The target is 6,7-dimethyl-8-ribityllumazine synthase from Bdellovibrionales.

Target sequence: MAELIESKTSVLDDVKIAVVTSRFNKPVTEKLEEGALQRLKELGFRDDQVVFTRVPGALEVPFAIQNLLLAGCDGAVALGAVIRGETTHYEYVCESVERALTHLQLDLNKPIASGVLTTENGEQAYARIGGNKGHKGKEAAEVLVEMLNFKRQIQDGLPGK

Starting minibinder: QLELVDPSTLEKLMQYEKFDGSILEARYREKDGKFYAYYYLDGEQIDAKEFSDPVDMLTYVILYMMKANKESIEAANQ

Computed backbone of the complex, before any changes:
């Protein structure tokens, strides 16, 4: 039978995590950041394992993450909010940021979890930061921790080998 | 090959202070369904590129800026 590699949300005592938050749409992005940081603490990560910073807008998120990963962070959470009715071009920005984050993960071989909201209005955004549609910031933090654990498990060797 | 373009005539996309302190700026224009990105280092044009798709242009601009910063960091560490 093939062996399952099952990712977990276990704490890793020797990793540093970056949390980078866009200031654009600050009331929403503050809640995203709060949820991500709270979730990391609930999962057992100490304050000295987490570096967080805020940048002007979504276009600055990949650059900040690059600098933090090159400085020694083992993974990152990207947080932002794009609300359609506030700009005519923000769909292009979100997709371009996500593509840049993907390239960065592959370039540095370090996981980056995206918690960037793209919604039609503020009400939809609030539903996803602790309302009836979950919490995107907490979810991104969990995804990052799972991928850090996955990478550690692979570094320790494939099962049955 | 694109000509030199005065940055004051273009819409700004993004600007970073690189690790070495220099300012890298990207600007763009749209003309006839094409998109043109222009790069300036401390105000002087250093590169330019044409794209047919705005997501491709913006993605490339972000990656261009990040590559330039990474190279600046690497140079400082040698």
């Amino acid at each position: 039978m093939a062996e399952l590699i099952e990712s977990k949300t276990s704490v890793l005592d020797d990793v540093k995590i970056a949390v980078v938050t866009s200031r654009f749409n600050k009331p929403v992005t503050e809640k995203l950041e709060e949820g991500a940081l709270q979730r990391l603490k609930e999962l057992g990560f100490r304050d000295d394992q987490v570096v967080f910073t805020r940048v002007p807008g979504a276009l600055e998120v990949p650059f900040a993450i690059q600098n933090l990963l090159l400085a020694g962070c083992d993974g990152a959470v990207a947080l932002g909010a794009v609300i359609r009715g506030e700009t005519t071009h923000y769909e292009y920005v979100c997709e371009s940021v996500e593509r840049a984050l993907t390239h960065l993960q592959l370039d540095l071989n370090k996981p980056i979890a995206s918690g960037v909201l793209t919604t039609e209005n503020g009400e939809q955004a609030y539903a996803r930061i602790g309302g009836n549609k979950g919490h995107k910031g907490k979810e991104a933090a969990e995804v990052l921790v799972e991928m850090l654990n996955f990478k550690r498990q692979i570094q320790d060797g494939l099962p049955g080998k | 090959q694109l000509e030199l373009v005065d940055p004051s005539t273009l819409e700004k996309l993004m600007q970073y202070e690189k690790f070495d302190g220099s300012i890298l700026e990207a600007r763009y224009r749209e003309k006839d369904g094409k998109f043109y990105a222009y790069y300036y280092l401390d105000g002087e044009q250093i590169d330019a590129k044409e794209f047919s798709d705005p997501v491709d242009m913006l993605t490339y601009v972000i990656l261009y800026m990040m590559k330039a910063n990474k190279e600046s960091i690497e140079a400082a560490n040698q």

All structures and binding effects here are computed rather than measured, so they may be mistaken.

## Variant 1: positions 62 and 69

The predicted interaction between the target and the p.Ile62Val/p.Asn69Trp variant suffers greatly. In the starting binder, Ile62 sits on a helix and packs against target Leu59, Pro62, Ser96, Val97 and Ala100. Binder Asn69 rests on target Phe63 and hydrogen bonds to target Gln66 and Asn67. The variant cannot be placed reliably. Valine may underfill the first site, and tryptophan lacks the amide that suits the second, but their effects cannot be separated. The starting sequence remains the working design.

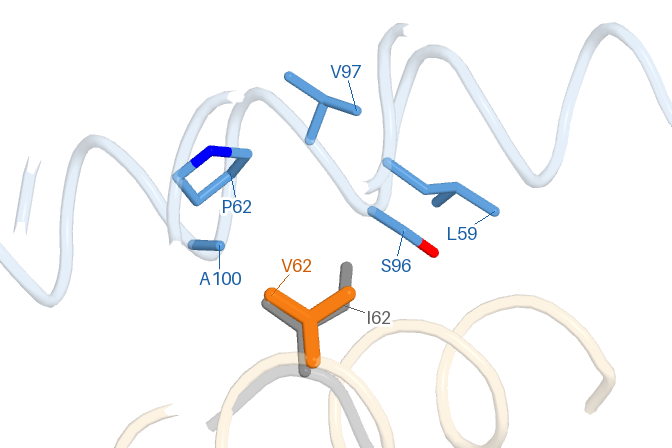
The p.Ile62Val site, with the old side chain in gray, the new one in orange, and target Leu59, Pro62, Ser96, Val97 and Ala100 in blue. Each close-up shows one of several predicted models, with close polar atoms joined by dashes; the description keeps to bonds found in a majority of the models.

## Variant 2: positions 13 and 66

Carrying p.Leu13Tyr/p.Met66His, the binder is predicted to bind worse than the working design. Its Leu13, on a strand, only grazes target Leu59. Its Met66 lies against target Pro62, Phe63, Gln66 and Leu104, with a backbone hydrogen bond to that glutamine. No dependable binding geometry emerges, perhaps because a rigid, polar ring fits this largely hydrophobic site poorly. Both mutations are dropped.

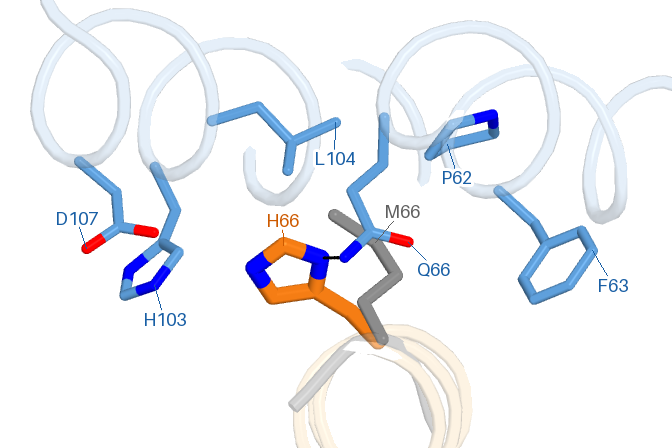
p.Met66His among target Pro62, Phe63, Gln66, His103, Leu104 and Asp107.

## Variant 3: positions 55 and 66

In the prediction, p.Val55Arg/p.Met66Phe renders the binder far less potent at binding the target. Binder Val55 packs against target Tyr92, Glu95 and Arg99, and its backbone hydrogen bonds to target Ser96. The variant's position on the target is uncertain. Phenylalanine keeps position 66 hydrophobic, so if that mutation is responsible, shape probably matters as well as polarity. Neither change is kept.

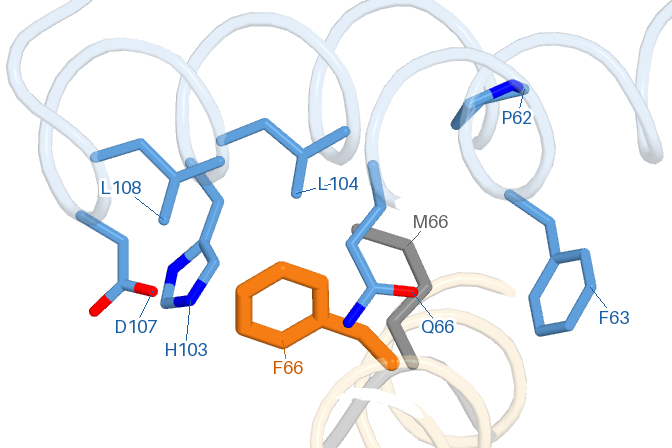
p.Met66Phe with target Pro62, Phe63, Gln66, His103, Leu104, Asp107 and Leu108.

## Variant 4: positions 16 and 58

Under the p.Tyr16Arg/p.Leu58Glu variant, interaction with the target is expected to be disfavoured. Binder Tyr16 reaches from a strand to target Glu60 and Phe63, while binder Leu58 covers target Tyr92 and Val93. Both become charged, and the complex can no longer be modelled with confidence. Burying glutamate against nonpolar side chains would be costly, as might losing the tyrosine ring. The working design stands.

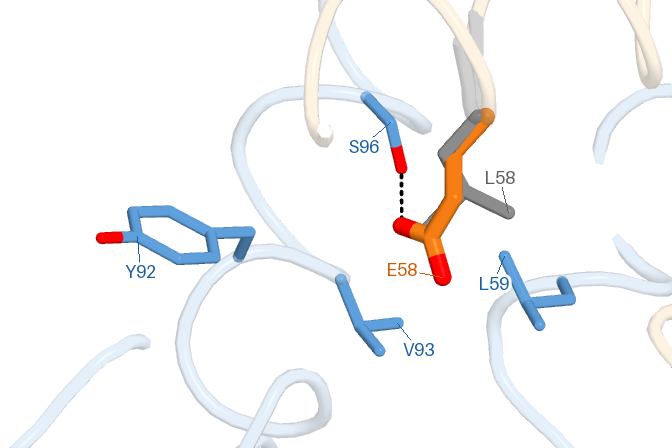
p.Leu58Glu beside target Leu59, Tyr92, Val93 and Ser96.

## Variant 5: positions 14 and 70

With p.Met14Gln/p.Lys70Met, the modelled interaction suffers. Binder Met14 only brushes target Leu59 and Glu60, whereas binder Lys70 leans on target Leu70 and forms a salt bridge with target Asp107. The new contacts cannot be read reliably, but methionine has no charge to pair with the aspartate, a plausible source of the loss. The pair is set aside.

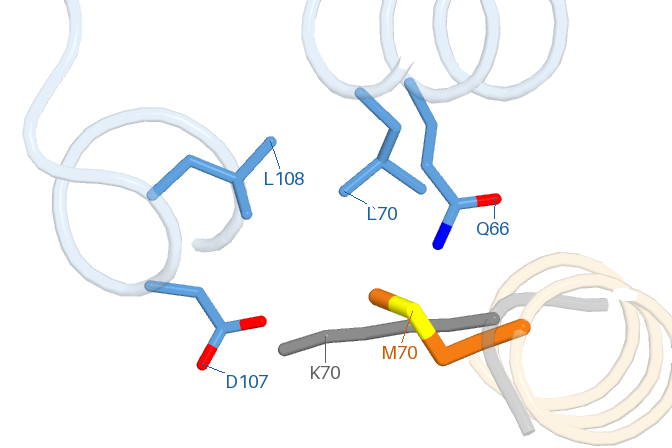
p.Lys70Met near target Gln66, Leu70, Asp107 and Leu108.

## Variant 6: positions 62 and 73

Carrying p.Ile62Leu/p.Ile73Asn, the binder is expected to bind much like the working design. Its Leu62 keeps target Leu59, Ser96 and Ala100 but misses Pro62 and Val97. Binder Asn73 gives up the isoleucine's faint contact with target Asn67 and Leu70, and binder Met66 loses touch with target Leu104. An aliphatic side chain of the same size seems adequate at position 62, even with altered packing. With no gain, the variant is not adopted.

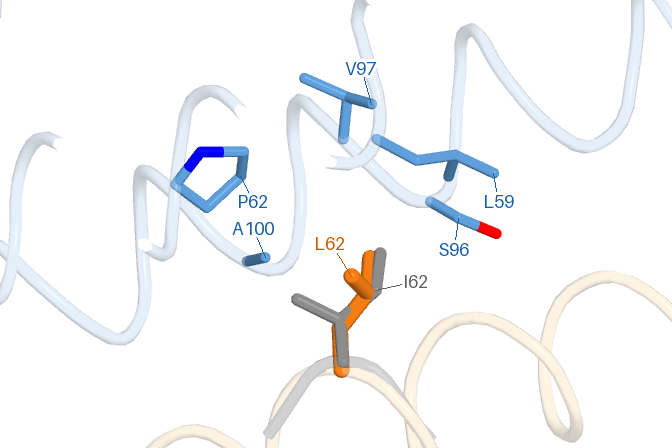
p.Ile62Leu against target Leu59, Pro62, Ser96, Val97 and Ala100.

## Variant 7: positions 55 and 58

p.Val55Arg/p.Leu58Phe leaves the binder's predicted potency about the same. Binder Arg55 still packs on target Tyr92 and Glu95, but loses the contact with Arg99 and the backbone bond to Ser96. Binder Phe58 retains target Tyr92 and Val93 and adds His89, while binder Ile62 loses target Leu59. These gains and losses may cancel. Arginine can thus be accommodated at position 55, which casts more suspicion on Phe66 in variant 3. The working design is unchanged.

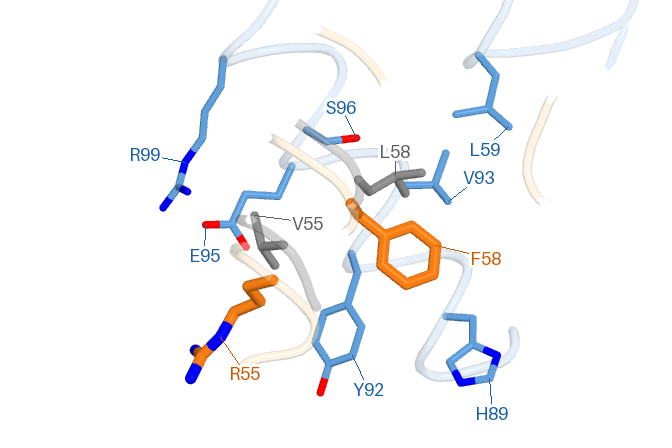
p.Val55Arg/p.Leu58Phe with target Leu59, His89, Tyr92, Val93, Glu95, Ser96 and Arg99.

## Variant 8: positions 63 and 70

Under p.Leu63Phe/p.Lys70Gly, computed binding is strongly disfavoured. Binder Leu63 fits against target Ala100 and His103, where phenylalanine may be too bulky. Glycine at binder position 70 removes the partner of target Asp107 and also tends to destabilise helices. Either could explain why no trustworthy complex is obtained, and both are discarded.

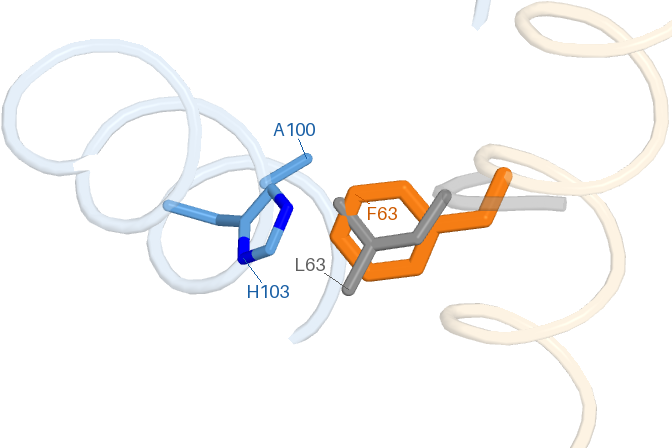
p.Leu63Phe facing target Ala100 and His103.

## Variant 9: positions 14 and 55

The interaction between the target and the p.Met14Arg/p.Val55Gln variant is predicted to suffer badly. The mutations replace the binder methionine that skims target Leu59 and Glu60 and the valine nestled among target Tyr92, Glu95 and Arg99. The resulting placement is unreliable. Since position 55 accepts arginine in variant 7, polarity there is not a sufficient explanation, and Met14 may matter more than its light contacts suggest. Neither mutation goes forward.

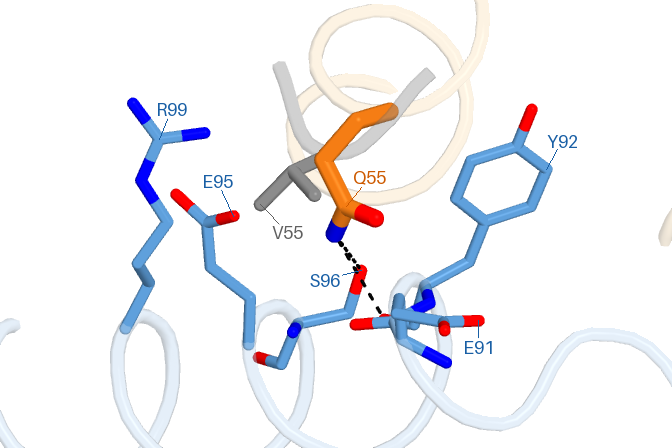
p.Val55Gln near target Glu91, Tyr92, Glu95, Ser96 and Arg99.

## Variant 10: positions 66 and 72

Carrying p.Met66Leu/p.Ser72Glu, the binder is predicted to bind far better than the working design. Its Leu66 keeps the packing on target Pro62, Phe63 and Gln66 and the backbone hydrogen bond, though it misses Leu104 in this model. Binder position 72 has no lasting target contact as either serine or glutamate. Elsewhere, binder Thr59 gains a hydrogen bond to target Ser96, and binder Lys70 slips off target Leu70.

Leucine is less flexible than methionine and may fill the site at a lower entropic cost, while glutamate favours a helix more than serine does. The gain cannot be assigned to either alone. This variant becomes the working design.

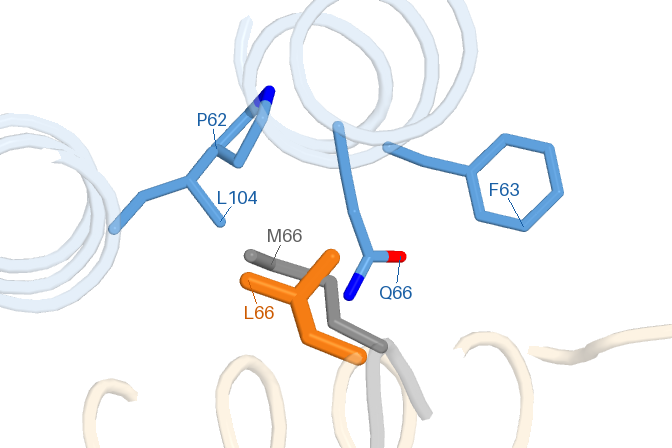
p.Met66Leu among target Pro62, Phe63, Gln66 and Leu104.

## Variant 11: positions 55 and 69

p.Val55Glu/p.Asn69Val renders the binder much less potent in the prediction. Glutamate at binder position 55 brings a negative charge close to target Glu95, although target Arg99 is also nearby. Valine at binder position 69 cannot reproduce the asparagine's hydrogen bonds to target Gln66 and Asn67. The binding mode becomes uncertain, so these explanations are tentative. Both mutations are left behind.

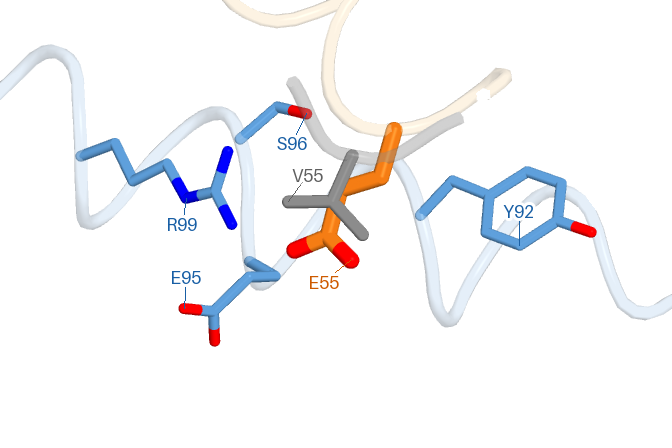
p.Val55Glu beside target Tyr92, Glu95, Ser96 and Arg99.

## Variant 12: positions 56 and 59

Under the p.Asp56Trp/p.Thr59Glu variant, predicted interaction with the target is essentially unaffected. Binder Asp56 forms a salt bridge with target Arg99, which Trp56 merely grazes. Binder Glu59 takes over that bridge, keeps the threonine's packing on Arg99, and exchanges a hydrogen bond to target Ser96 for one to His103. Binder Tyr28 also meets target His89. Moving the negative charge one helical turn seems to be an even trade, and the working design stays.

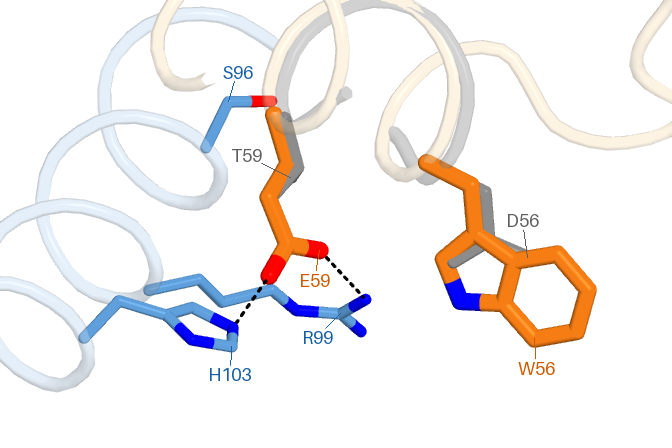
p.Asp56Trp/p.Thr59Glu with target Ser96, Arg99 and His103.

## Variant 13: positions 4 and 60

With p.Leu4Glu/p.Tyr60Asp, the computed interaction benefits. Binder position 4 lies in a loop and position 60 on the binding helix, and neither touches the target consistently before or after mutation. The contacts do not explain the gain, though an effect on the binder's fold or overall charge is possible. Both mutations join p.Met66Leu/p.Ser72Glu in the working design.

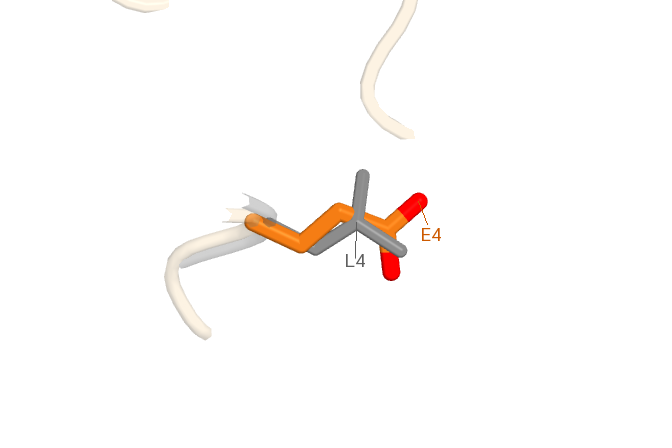
p.Leu4Glu, with no target residue close enough to be drawn.

## Variant 14: positions 13 and 66

Carrying p.Leu13Tyr/p.Leu66Phe, the binder is expected to bind far worse than the working design. In that design, binder Leu66 reaches target Leu104 as well as Pro62, Phe63 and Gln66, while binder Leu13 just skims target Leu59. The variant finds no convincing fit. As in variants 2 and 3, a ring at position 66 accompanies a loss, suggesting a site shaped for aliphatic side chains, although Tyr13 could contribute. The pair is not retained.

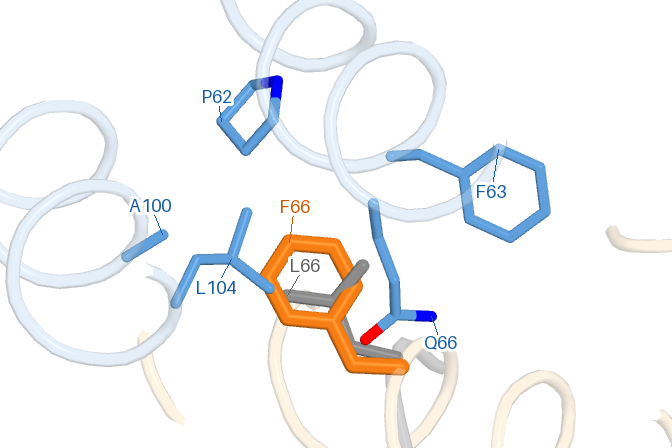
p.Leu66Phe against target Pro62, Phe63, Gln66, Ala100 and Leu104.

## Variant 15: positions 63 and 70

p.Leu63Val/p.Lys70Gln makes the binder less potent in the model. Binder Val63 still meets target Ala100 and His103, and binder Gln70 still reaches target Asp107, but through a hydrogen bond instead of a salt bridge. Keeping the same partners need not keep the same strength: a neutral amide probably attracts aspartate less, and valine is smaller and less suited to a helix than leucine. The binder keeps Leu63 and Lys70.

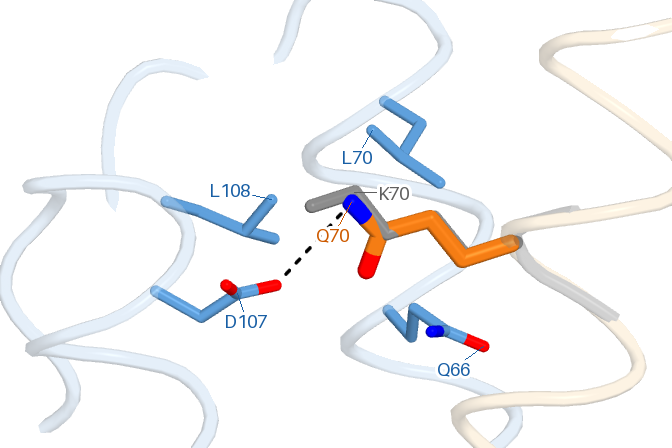
p.Lys70Gln near target Gln66, Leu70, Asp107 and Leu108.

## Variant 16: positions 66 and 70

Under p.Leu66Lys/p.Lys70Arg, binding is predicted to be heavily disfavoured. Arginine preserves the binder's positive charge near target Asp107, but lysine at position 66 introduces a charge where leucine packs on target Pro62, Phe63 and Leu104. No reliable arrangement results. Burying that charge is the likelier problem, though the arginine is not tested alone. Neither is carried forward.

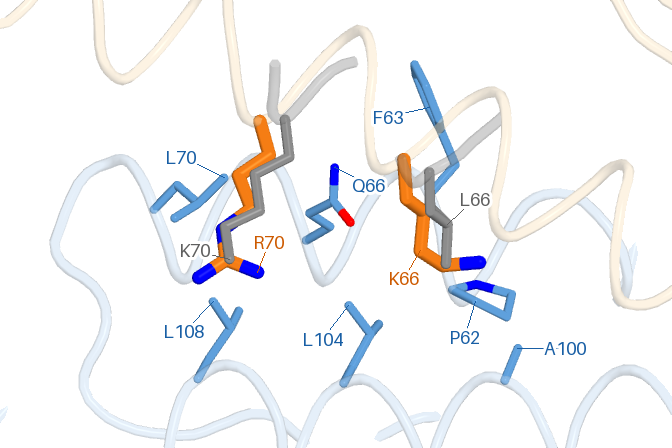
p.Leu66Lys/p.Lys70Arg with target Pro62, Phe63, Gln66, Leu70, Ala100, Leu104 and Leu108.

## Variant 17: positions 54 and 59

The modelled interaction between the target and the p.Pro54Ser/p.Thr59Glu variant suffers. Binder Pro54 packs against target Tyr92, which serine hardly reaches. Binder Glu59 keeps the packing on target Arg99 and adds a salt bridge to it, without the His103 bond seen in variant 12. With Asp56 already paired to that arginine, a second acid may add too little to offset losing proline's rigid, nonpolar ring. The working design stands.

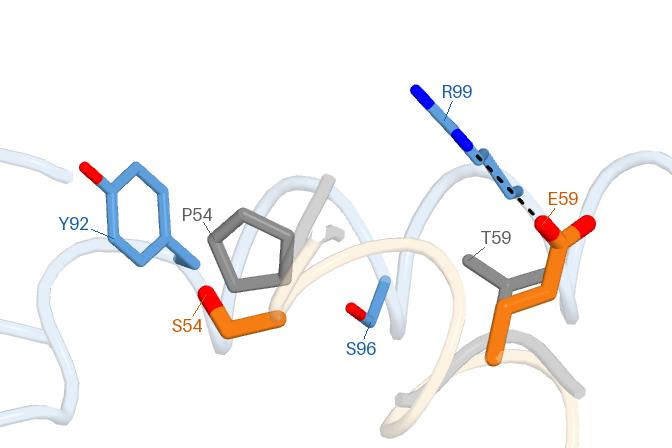
p.Pro54Ser/p.Thr59Glu beside target Tyr92, Ser96 and Arg99.

## Variant 18: positions 69 and 73

Carrying p.Asn69Lys/p.Ile73Val, the binder is predicted to bind much worse than the working design. Its Lys69 still lies on target Phe63 but makes neither hydrogen bond to target Gln66 or Asn67. Binder Val73 loses the isoleucine's slight contact with target Asn67 and Leu70. That contact also disappears in variant 6 at little apparent cost, so the missing hydrogen bonds are the more probable cause. Both mutations are dropped.

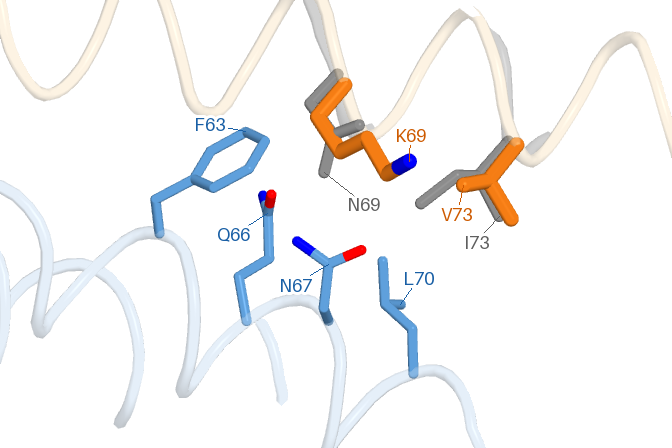
p.Asn69Lys/p.Ile73Val with target Phe63, Gln66, Asn67 and Leu70.

## What the predictions favour

The best design is variant 13, which carries p.Leu4Glu/p.Tyr60Asp/p.Met66Leu/p.Ser72Glu. Its interface is modelled with confidence, and it is predicted to bind far better than the starting binder.

Final sequence: QLEEVDPSTLEKLMQYEKFDGSILEARYREKDGKFYAYYYLDGEQIDAKEFSDPVDMLTDVILYMLKANKEEIEAANQ

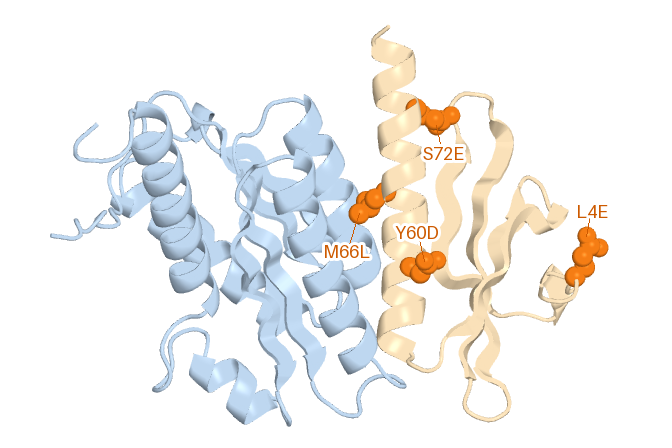
The whole final complex, with the target in pale blue, the binder in pale orange, and side chains that differ from the start as orange spheres.

The predictions favour a binder helix with an aliphatic centre laid across the target's helices. Binder position 62 suits isoleucine or leucine against target Leu59 and Ala100, and position 63 suits leucine against target Ala100 and His103. Position 66 does best with leucine against target Pro62, Phe63, Gln66 and Leu104. Near the start of the helix, binder Pro54, Val55 and Leu58 cover target Tyr92, with room for arginine at 55 and phenylalanine at 58 when introduced together. Binder Tyr16 adds packing on target Phe63 from a strand.

Around this centre, the models favour specific polar partners: an acid at binder position 56, or alternatively 59, for target Arg99; Asn69 for target Gln66 and Asn67; and Lys70 for target Asp107. Acidic residues at the noncontacting binder positions 4, 60 and 72 accompany the predicted gains, for reasons that remain unclear.

Because every variant pairs two mutations, the warnings are inferences. The predictions argue against rings or charge at binder position 66, an acid at 58, replacing Asn69, and removing the positive charge at 70.